Minibinder mutations against a BON domain protein from Planctomycetota

The starting design is a 79-residue minibinder that sits against a helix and nearby loops of its target, a BON domain protein from Planctomycetota.

Starting design: SEKELIEEVKRQIAEKLEEARKNGDEVIIVQMPEEIMKRMQREYPVFKQMPPEPEYGGPNSIVLEVEEALEFVEYFFGQ

Target, possibly one domain of the protein: MSLRPVSSGRRLTFPHMSSTTRELERLIHERITSRLGRRIRNLAVAVDRGVIHLAGQCSTYYSKQLAQHVVLGVVEDEVIDNEIEVSVPRTSSNPNY

Computed backbone of the complex, before any changes:
């Protein structure tokens, strides 16, 4: 196994937007997964021309808002297009909606 | 006062969590005072995407998973 020296001091600024947007996408995906775990299912993050697109599924608008909160802690000036879908899970008290 | 409305919401959540435990429910439906809901939507625009009258809760209601309800209280009403 090899250890690669990976900069942990990466700035969340312009140098990673044009040529290394995949790294910003991975960082954001990692931060959301770390904070919310499985509450966001099928999480996808795409960064395109200064817009951060979020997709996936969750059960509550609170979880969707929390995902947005996490991204706002990582980036400074980027626009967030939060397209995470919210659907309430089925329970005995809410069998069909 | 807003402080009193927040305390009523906290009491409602505590009661509904106890009921959910007894019933084995995975979610609770929380009725938010209109003033609190409007502030929440103003400060956190994601909540504006909620249906204005959710089918199962009526106006100004939100659904919370039982496991995240106390975290929700801290997020919106904590220091």
């Amino acid at each position: 196994m090899s250890l690669r020296p990976v900069s942990s001091g990466r700035r969340l600024t312009f140098p990673h937007m044009s040529s290394t947007t995949r790294e910003l996408e991975r960082l954001i995906h990692e931060r959301i997964t770390s904070r919310l775990g499985r509450r966001i299912r099928n999480l996808a993050v795409a960064v395109d021309r200064g817009v951060i697109h979020l997709a996936g599924q969750c059960s509550t608008y609170y979880s969707k808002q929390l995902a947005q909160h996490v991204v706002l802690g990582v980036v400074e000036d980027e626009v967030i297009d939060n397209e995470i879908e919210v659907s309430v899970p089925r329970t005995s008290s809410n069998p069909n909606y | 006062s807003e402080k009193e409305l927040i305390e009523e919401v906290k009491r409602q959540i505590a009661e509904k969590l106890e009921e959910a435990r007894k019933n084995g429910d995975e979610v609770i439906i929380v009725q938010m005072p209109e003033e609190i809901m409007k502030r929440m939507q103003r400060e956190y625009p994601v909540f504006k995407q909620m249906p204005p009258e959710p089918e199962y809760g009526g106006p100004n209601s939100i659904v919370l998973e039982v496991e995240e309800a106390l975290e929700f209280v801290e997020y919106f009403f904590g220091q």

The binder's fourth helix surrounds target Y62 with E68, E71, F72, Y75 and F76, and supplies salt bridges to target R35 and R39. Binder residues 44 to 51 cover target Y61, K64 and Q65, while the binder's strands reach target V88 and P89.

All structures and outcomes here are computed rather than measured, with each effect judged by comparing how predicted interfaces rate. Each step mutates the parent sequence, meaning the best design so far, which changes only where stated.

1. V63L and F76Y alter a strand valine that rests on target V88 and a helix phenylalanine that rests on target Y62. Predicted binding is far weaker. The binder has no reliable placement, so contacts cannot show whether the longer side chain or the added hydroxyl is responsible.

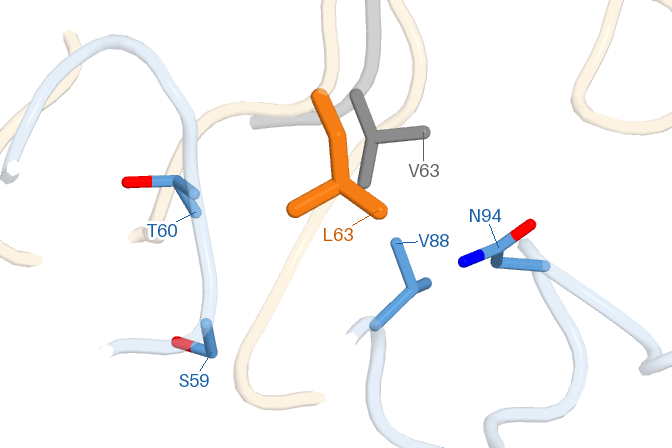
V63L, with the old side chain in gray, the new one in orange, and target S59, T60, V88 and N94 in blue. Each close-up shows one of several predicted models, with close polar atoms joined by dashes; the description keeps to bonds found in a majority of the models.

2. V27Y replaces a first-strand valine touching target P89, and F47Y adds a hydroxyl to a third-helix ring lying against target Y61, Y62 and Q65. The modelled interaction gets stronger, and this becomes the parent sequence. Y27 keeps the P89 contact and hydrogen bonds to target S59, a bond that binder E65 gives up. Y47 stays against target Y61 and Q65 and bonds to the backbone of Y62. Both tyrosines plausibly help by combining packing with a polar contact, though their contributions cannot be separated.

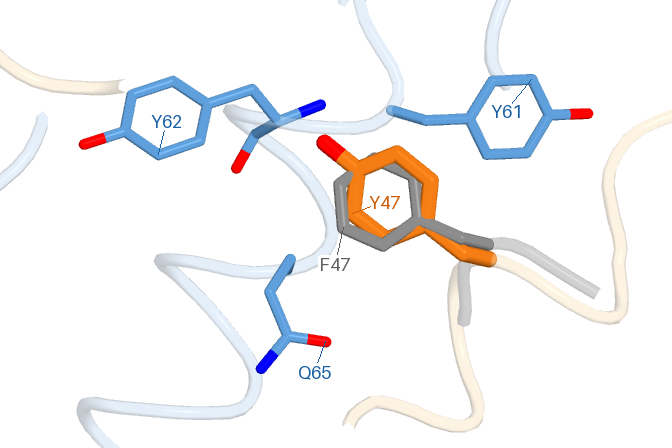
F47Y beside target Y61, Y62 and Q65.

3. Y56F removes the hydroxyl from a loop residue on target V88, and F72I replaces a ring on target Y62. The variant ranks far lower and cannot be docked with confidence. A plausible cause is that the smaller, branched isoleucine covers the target tyrosine poorly, although neither mutation is tested alone.

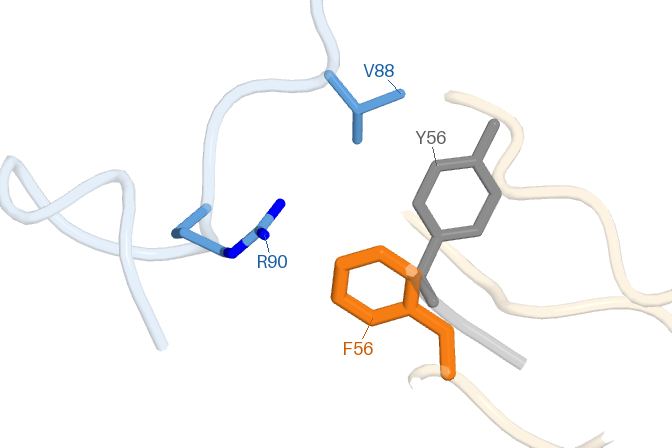
Y56F laid onto the parent's pose, near target V88 and R90.

4. E53L changes a loop residue with no lasting target contact. Y75F changes a ring that lies against target Y62, Q65, L66 and H69 and hydrogen bonds to Q65 and H69. Predicted binding is about the same, and neither mutation is kept. F75 still meets target Y62, L66 and H69, while hydrogen bonds elsewhere are both gained and lost. The ring seems to matter more than its hydroxyl.

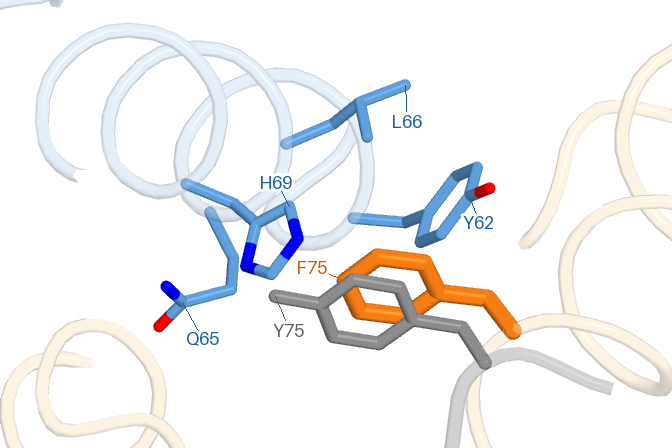
Y75F among target Y62, Q65, L66 and H69.

5. E68R and E71I replace two acids on the fourth helix. E68 pairs with target R39 and hydrogen bonds to target T60 and S63, while E71 pairs with target R35 and R39 and bonds to target Y62. The design comes out far behind in the prediction, with no dependable binding geometry. Removing both carboxylates and placing a positive charge near the target's arginines probably turns attraction into repulsion.

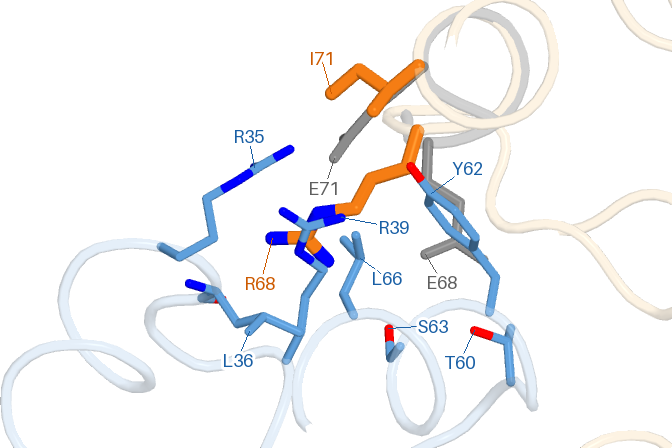
E68R and E71I laid onto the parent's pose, near target R35, R39, T60, Y62 and S63.

6. V46L lengthens a third-helix residue nestled against target K64, Q65 and Q68, and V63W enlarges one that now only grazes target T60 and V88. The modelled interaction gets much weaker. The new contacts are uncertain, but leucine may crowd the target helix, or tryptophan may not fit beside the target's loops.

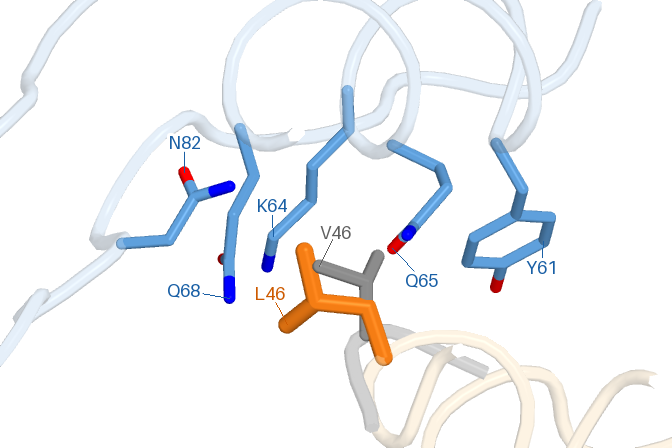
V46L beside target Y61, K64, Q65 and Q68.

7. Y44F takes the hydroxyl off a loop residue touching target Q65, and E65I replaces a strand acid at the fringe of target R39, S59 and T60. This pair ranks much lower, and its position on the target is unresolved. Isoleucine may suit that polar, positively charged patch poorly, but the parent's light contacts do not explain so large a drop.

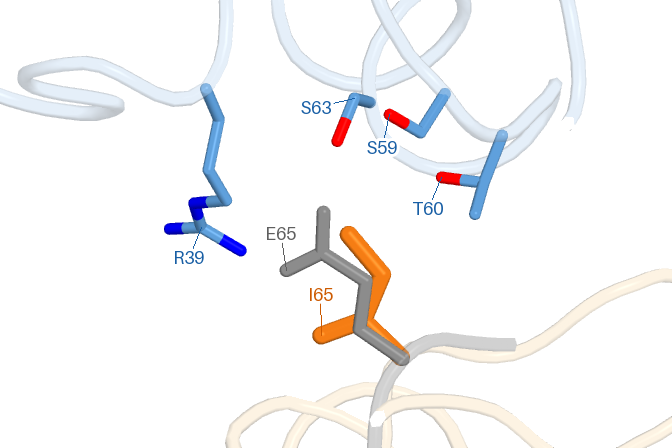
E65I laid onto the parent's pose, near target R39, S59, T60 and S63.

8. V63I adds a methyl group to the valine skimming target T60 and V88, and F76L removes a ring from target Y62. Predicted binding is much weaker, and no trustworthy complex emerges. As in step 1, positions 63 and 76 change together, so a need for phenylalanine at 76 is possible but unproven.

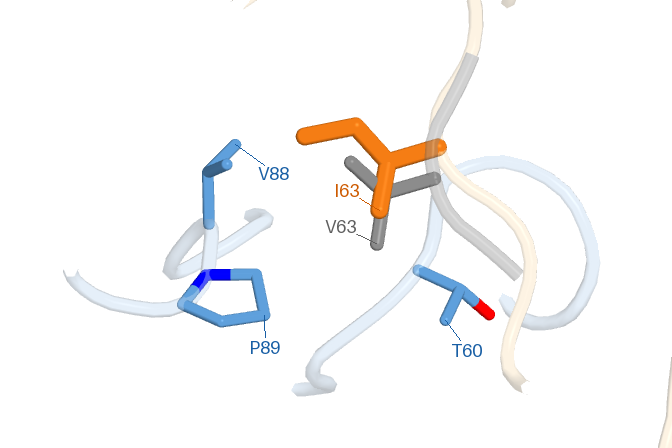
V63I near target T60, V88 and P89.

9. Y47R replaces the tyrosine that lies on target Y61 and Q65 and bonds to the Y62 backbone. E55P replaces a loop acid paired with target R90. The prediction puts the variant far behind, without a clear placement. Arginine probably cannot reproduce the ring's packing, while proline gives up the salt bridge and may distort the loop.

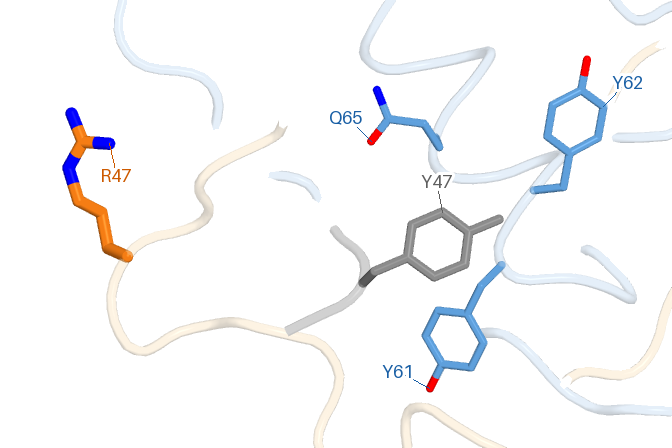
Y47R laid onto the parent's pose, beside target Y61, Y62 and Q65.

10. Y27H shrinks the ring on target S59 and P89, and E71R reverses the charge facing target R35 and R39. The modelled interaction becomes far weaker. No contacts can be assigned reliably, but repulsion among the arginines is a likely cause, and histidine may also fall short of target S59.

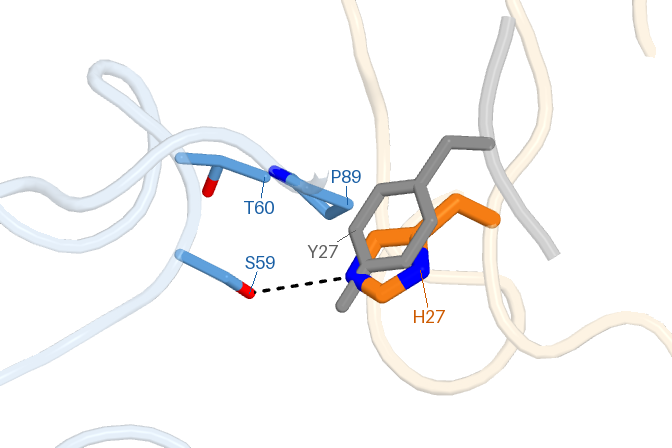
Y27H near target S59, T60 and P89.

11. M50F changes a loop residue on target Y61, L64S a strand residue brushing target T60 and Y62, and Y75L the ring spanning target Y62, Q65, L66 and H69. The triple mutant ranks far lower, and its arrangement on the target is uncertain. The two smaller side chains may leave too little hydrophobic cover around target Y62, though M50F could also contribute.

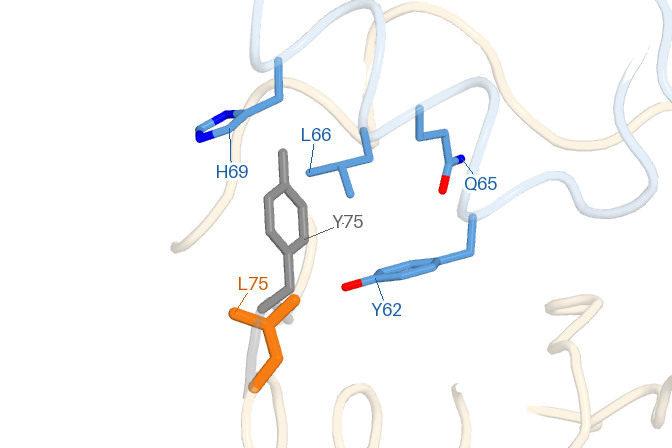
Y75L beside target Y62, Q65, L66 and H69.

12. E68I and E71F put hydrophobic side chains in place of the acids that together engage target R35, R39, T60, Y62 and S63. Predicted binding is far weaker, with no convincing docked structure. Unlike step 5, this adds no positive charge, which suggests that covering these polar groups with nonpolar bulk is damaging enough.

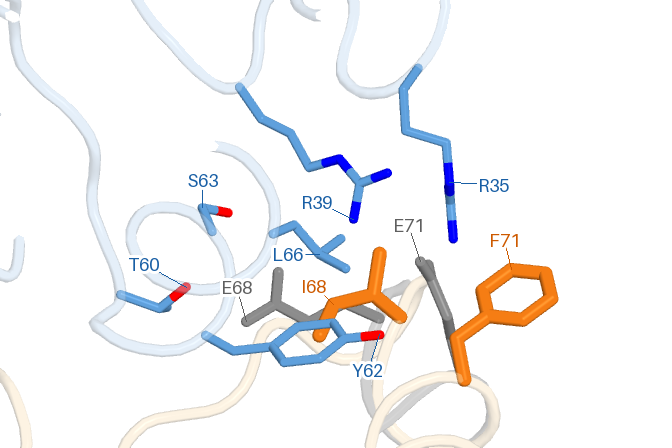
E68I and E71F laid onto the parent's pose, near target R35, R39, T60, Y62 and S63.

13. L64N makes the leucine at the edge of target T60 and Y62 polar, and E71K replaces the acid paired with target R35 and R39. The design falls far behind in the prediction and cannot be placed reliably. As in step 10, a positive residue at 71 probably repels the arginines, and asparagine may be a poorer neighbour for the target's ring.

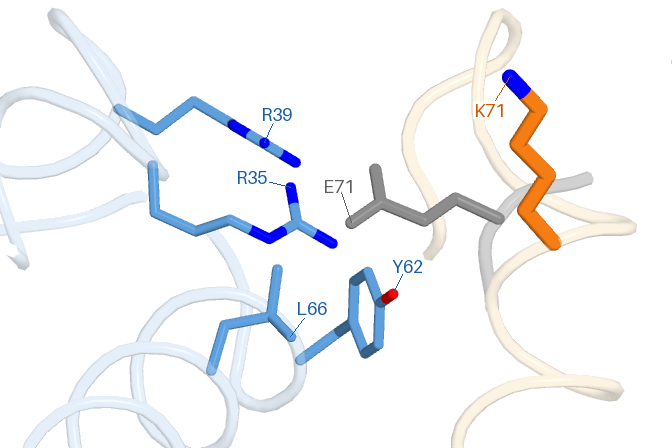
E71K laid onto the parent's pose, near target R35, R39, Y62 and L66.

14. E71G removes the side chain bridging target R35 and R39, and Y75L replaces the ring on target Y62, Q65, L66 and H69. The modelled interaction gets weaker. G71 bonds to target Y62 through its backbone, and L75 reaches only target Y62 and H69. Binder E67 takes over from E68 in pairing with target R39. That substitute salt bridge, together with glycine's lack of bulk, may explain why the loss is milder than in earlier steps involving position 71.

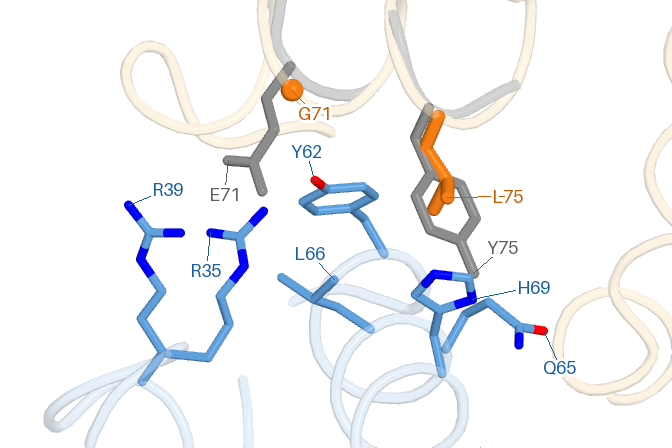
Y75L and E71G with target R35, R39, Y62, L66 and H69.

15. Y56K replaces the loop ring on target V88, and V63F enlarges the valine lightly touching target T60 and V88. The variant ranks about level with the parent sequence and is not carried forward. K56 makes no lasting contact, while F63 lies against target V88, P89 and P95, so new packing may offset what is lost. This also hints that the drops in steps 1, 3, 6 and 8 owe something to the accompanying mutations at 76, 72 and 46.

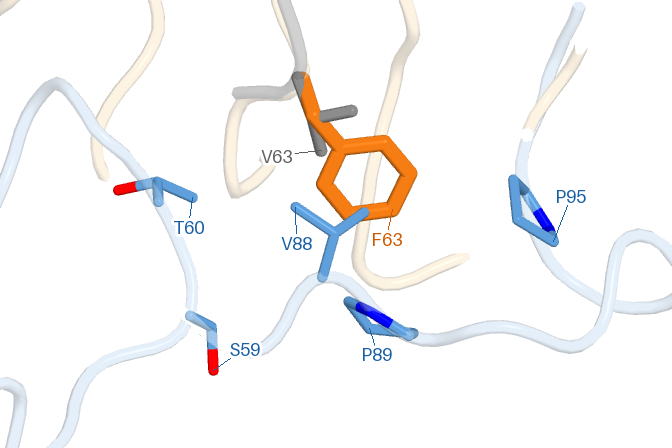
V63F beside target V88, P89 and P95.

16. M50Y and E71Y put tyrosines in place of the methionine on target Y61 and the acid facing target R35 and R39. Predicted binding is much weaker, and the binder's orientation is in doubt. A bulky neutral ring at 71 cannot form salt bridges and may crowd target Y62. A ring at 50, also present in step 11, may fit less well than flexible methionine.

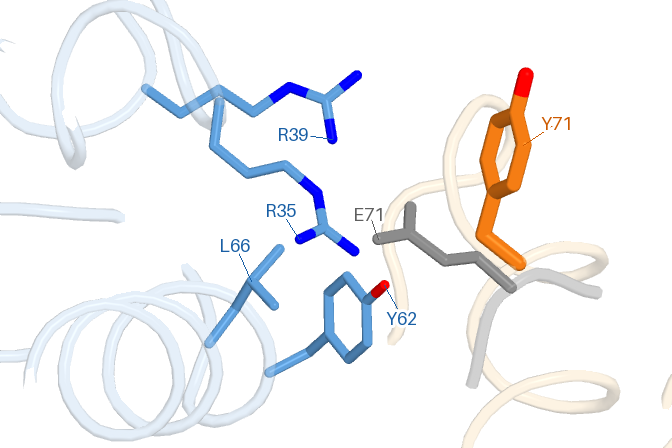
E71Y laid onto the parent's pose, near target R35, R39, Y62 and L66.

17. L70E, E71D and Y75F all lie on the fourth helix. L70 has no regular target partner, E71 engages target R35, R39 and Y62, and Y75 spans target Y62, Q65, L66 and H69. The design comes out ahead in the prediction and becomes the parent sequence. D71 keeps the salt bridge to target R35, though not R39, and bonds to target Y62 through both side chain and backbone. F75 rests on target Y62, L66 and H69, and E70 stays free. Since Y75F was part of a neutral pair in step 4, the gain may come from the shorter acid's fit or from extra negative charge near the arginines.

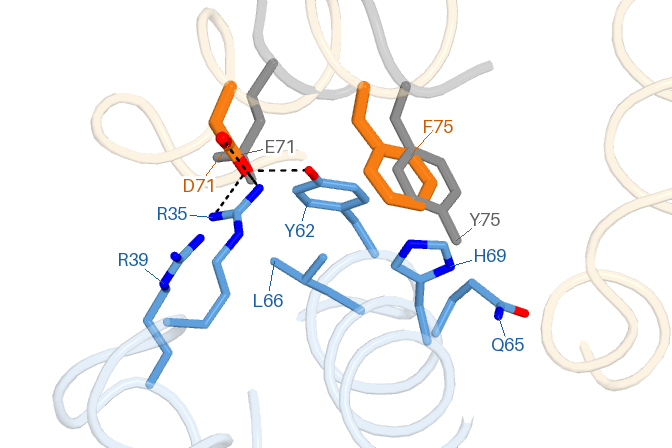
Y75F and E71D with target R35, R39, Y62, L66 and H69.

18. E43L changes a second-helix residue with no persistent target contact, and Q49E adds a charge to the residue hydrogen bonded to target K64. Predicted binding is stronger, and both mutations join the parent sequence. E49 forms a salt bridge with target K64, and binder Y47 moves its hydrogen bond to target Q65. L43 stays off the interface, so the new charge pair is the likelier explanation, though it is not isolated.

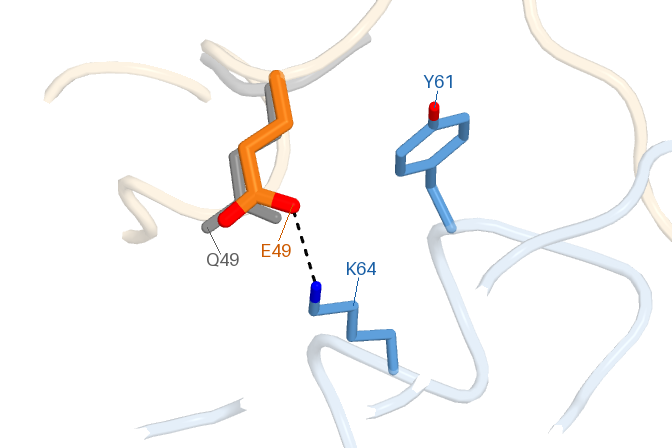
Q49E beside target Y61 and K64.

19. I29V and M32I change a first-strand residue and a loop residue, neither in steady contact with the target. The modelled interaction is essentially unchanged, and the parent sequence stays. V29 just brushes target Y97 and I32 finds no partner, so these conservative swaps are probably too peripheral to matter.

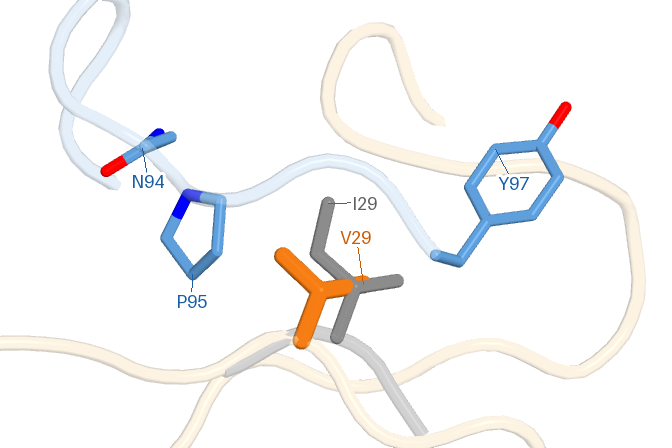
I29V near target N94, P95 and Y97.

The best design is the one from step 18, carrying V27Y, E43L, F47Y, Q49E, L70E, E71D and Y75F. It ranks far higher than the start, and its interface is predicted with confidence.

Final design: SEKELIEEVKRQIAEKLEEARKNGDEYIIVQMPEEIMKRMQRLYPVYKEMPPEPEYGGPNSIVLEVEEAEDFVEFFFGQ

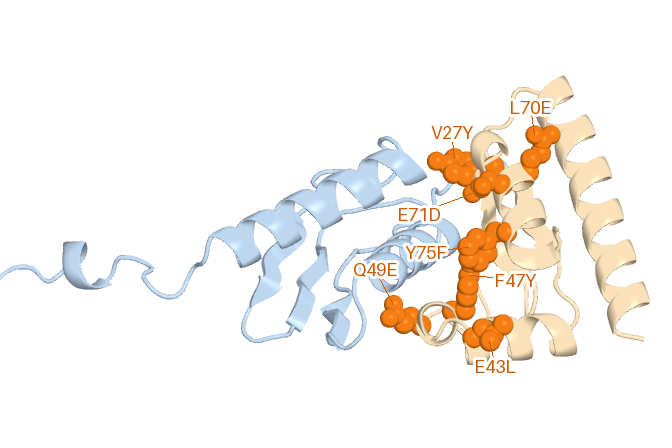
The final complex, with the target in pale blue, the binder in pale orange, and side chains that differ from the start as orange spheres.

The predictions favor a binder that wraps target Y62 in hydrophobic side chains and meets the surrounding positive charges with acids. Binder L64, F72, F75 and F76 provide the wrapping, with either phenylalanine or tyrosine acceptable at 75. Glutamate at 68 serves target R39, T60 and S63, an acid at 71 (aspartate in the best design) pairs with target R35, and glutamate at 49 pairs with target K64. Compact V46, aromatic Y47 and flexible M50 on the binder cover the target helix around Y61 and Q65, while tyrosine at 27 spans target S59 and P89. Packing on target V88 can apparently come from a ring at either 56 or 63.

Because mutations always come in groups here, each preference is an inference. The predictions most consistently disfavor positive or bulky neutral residues at 68 and 71. They also go against designs that exchange the rings at 47, 72, 75 or 76 for nonaromatic side chains.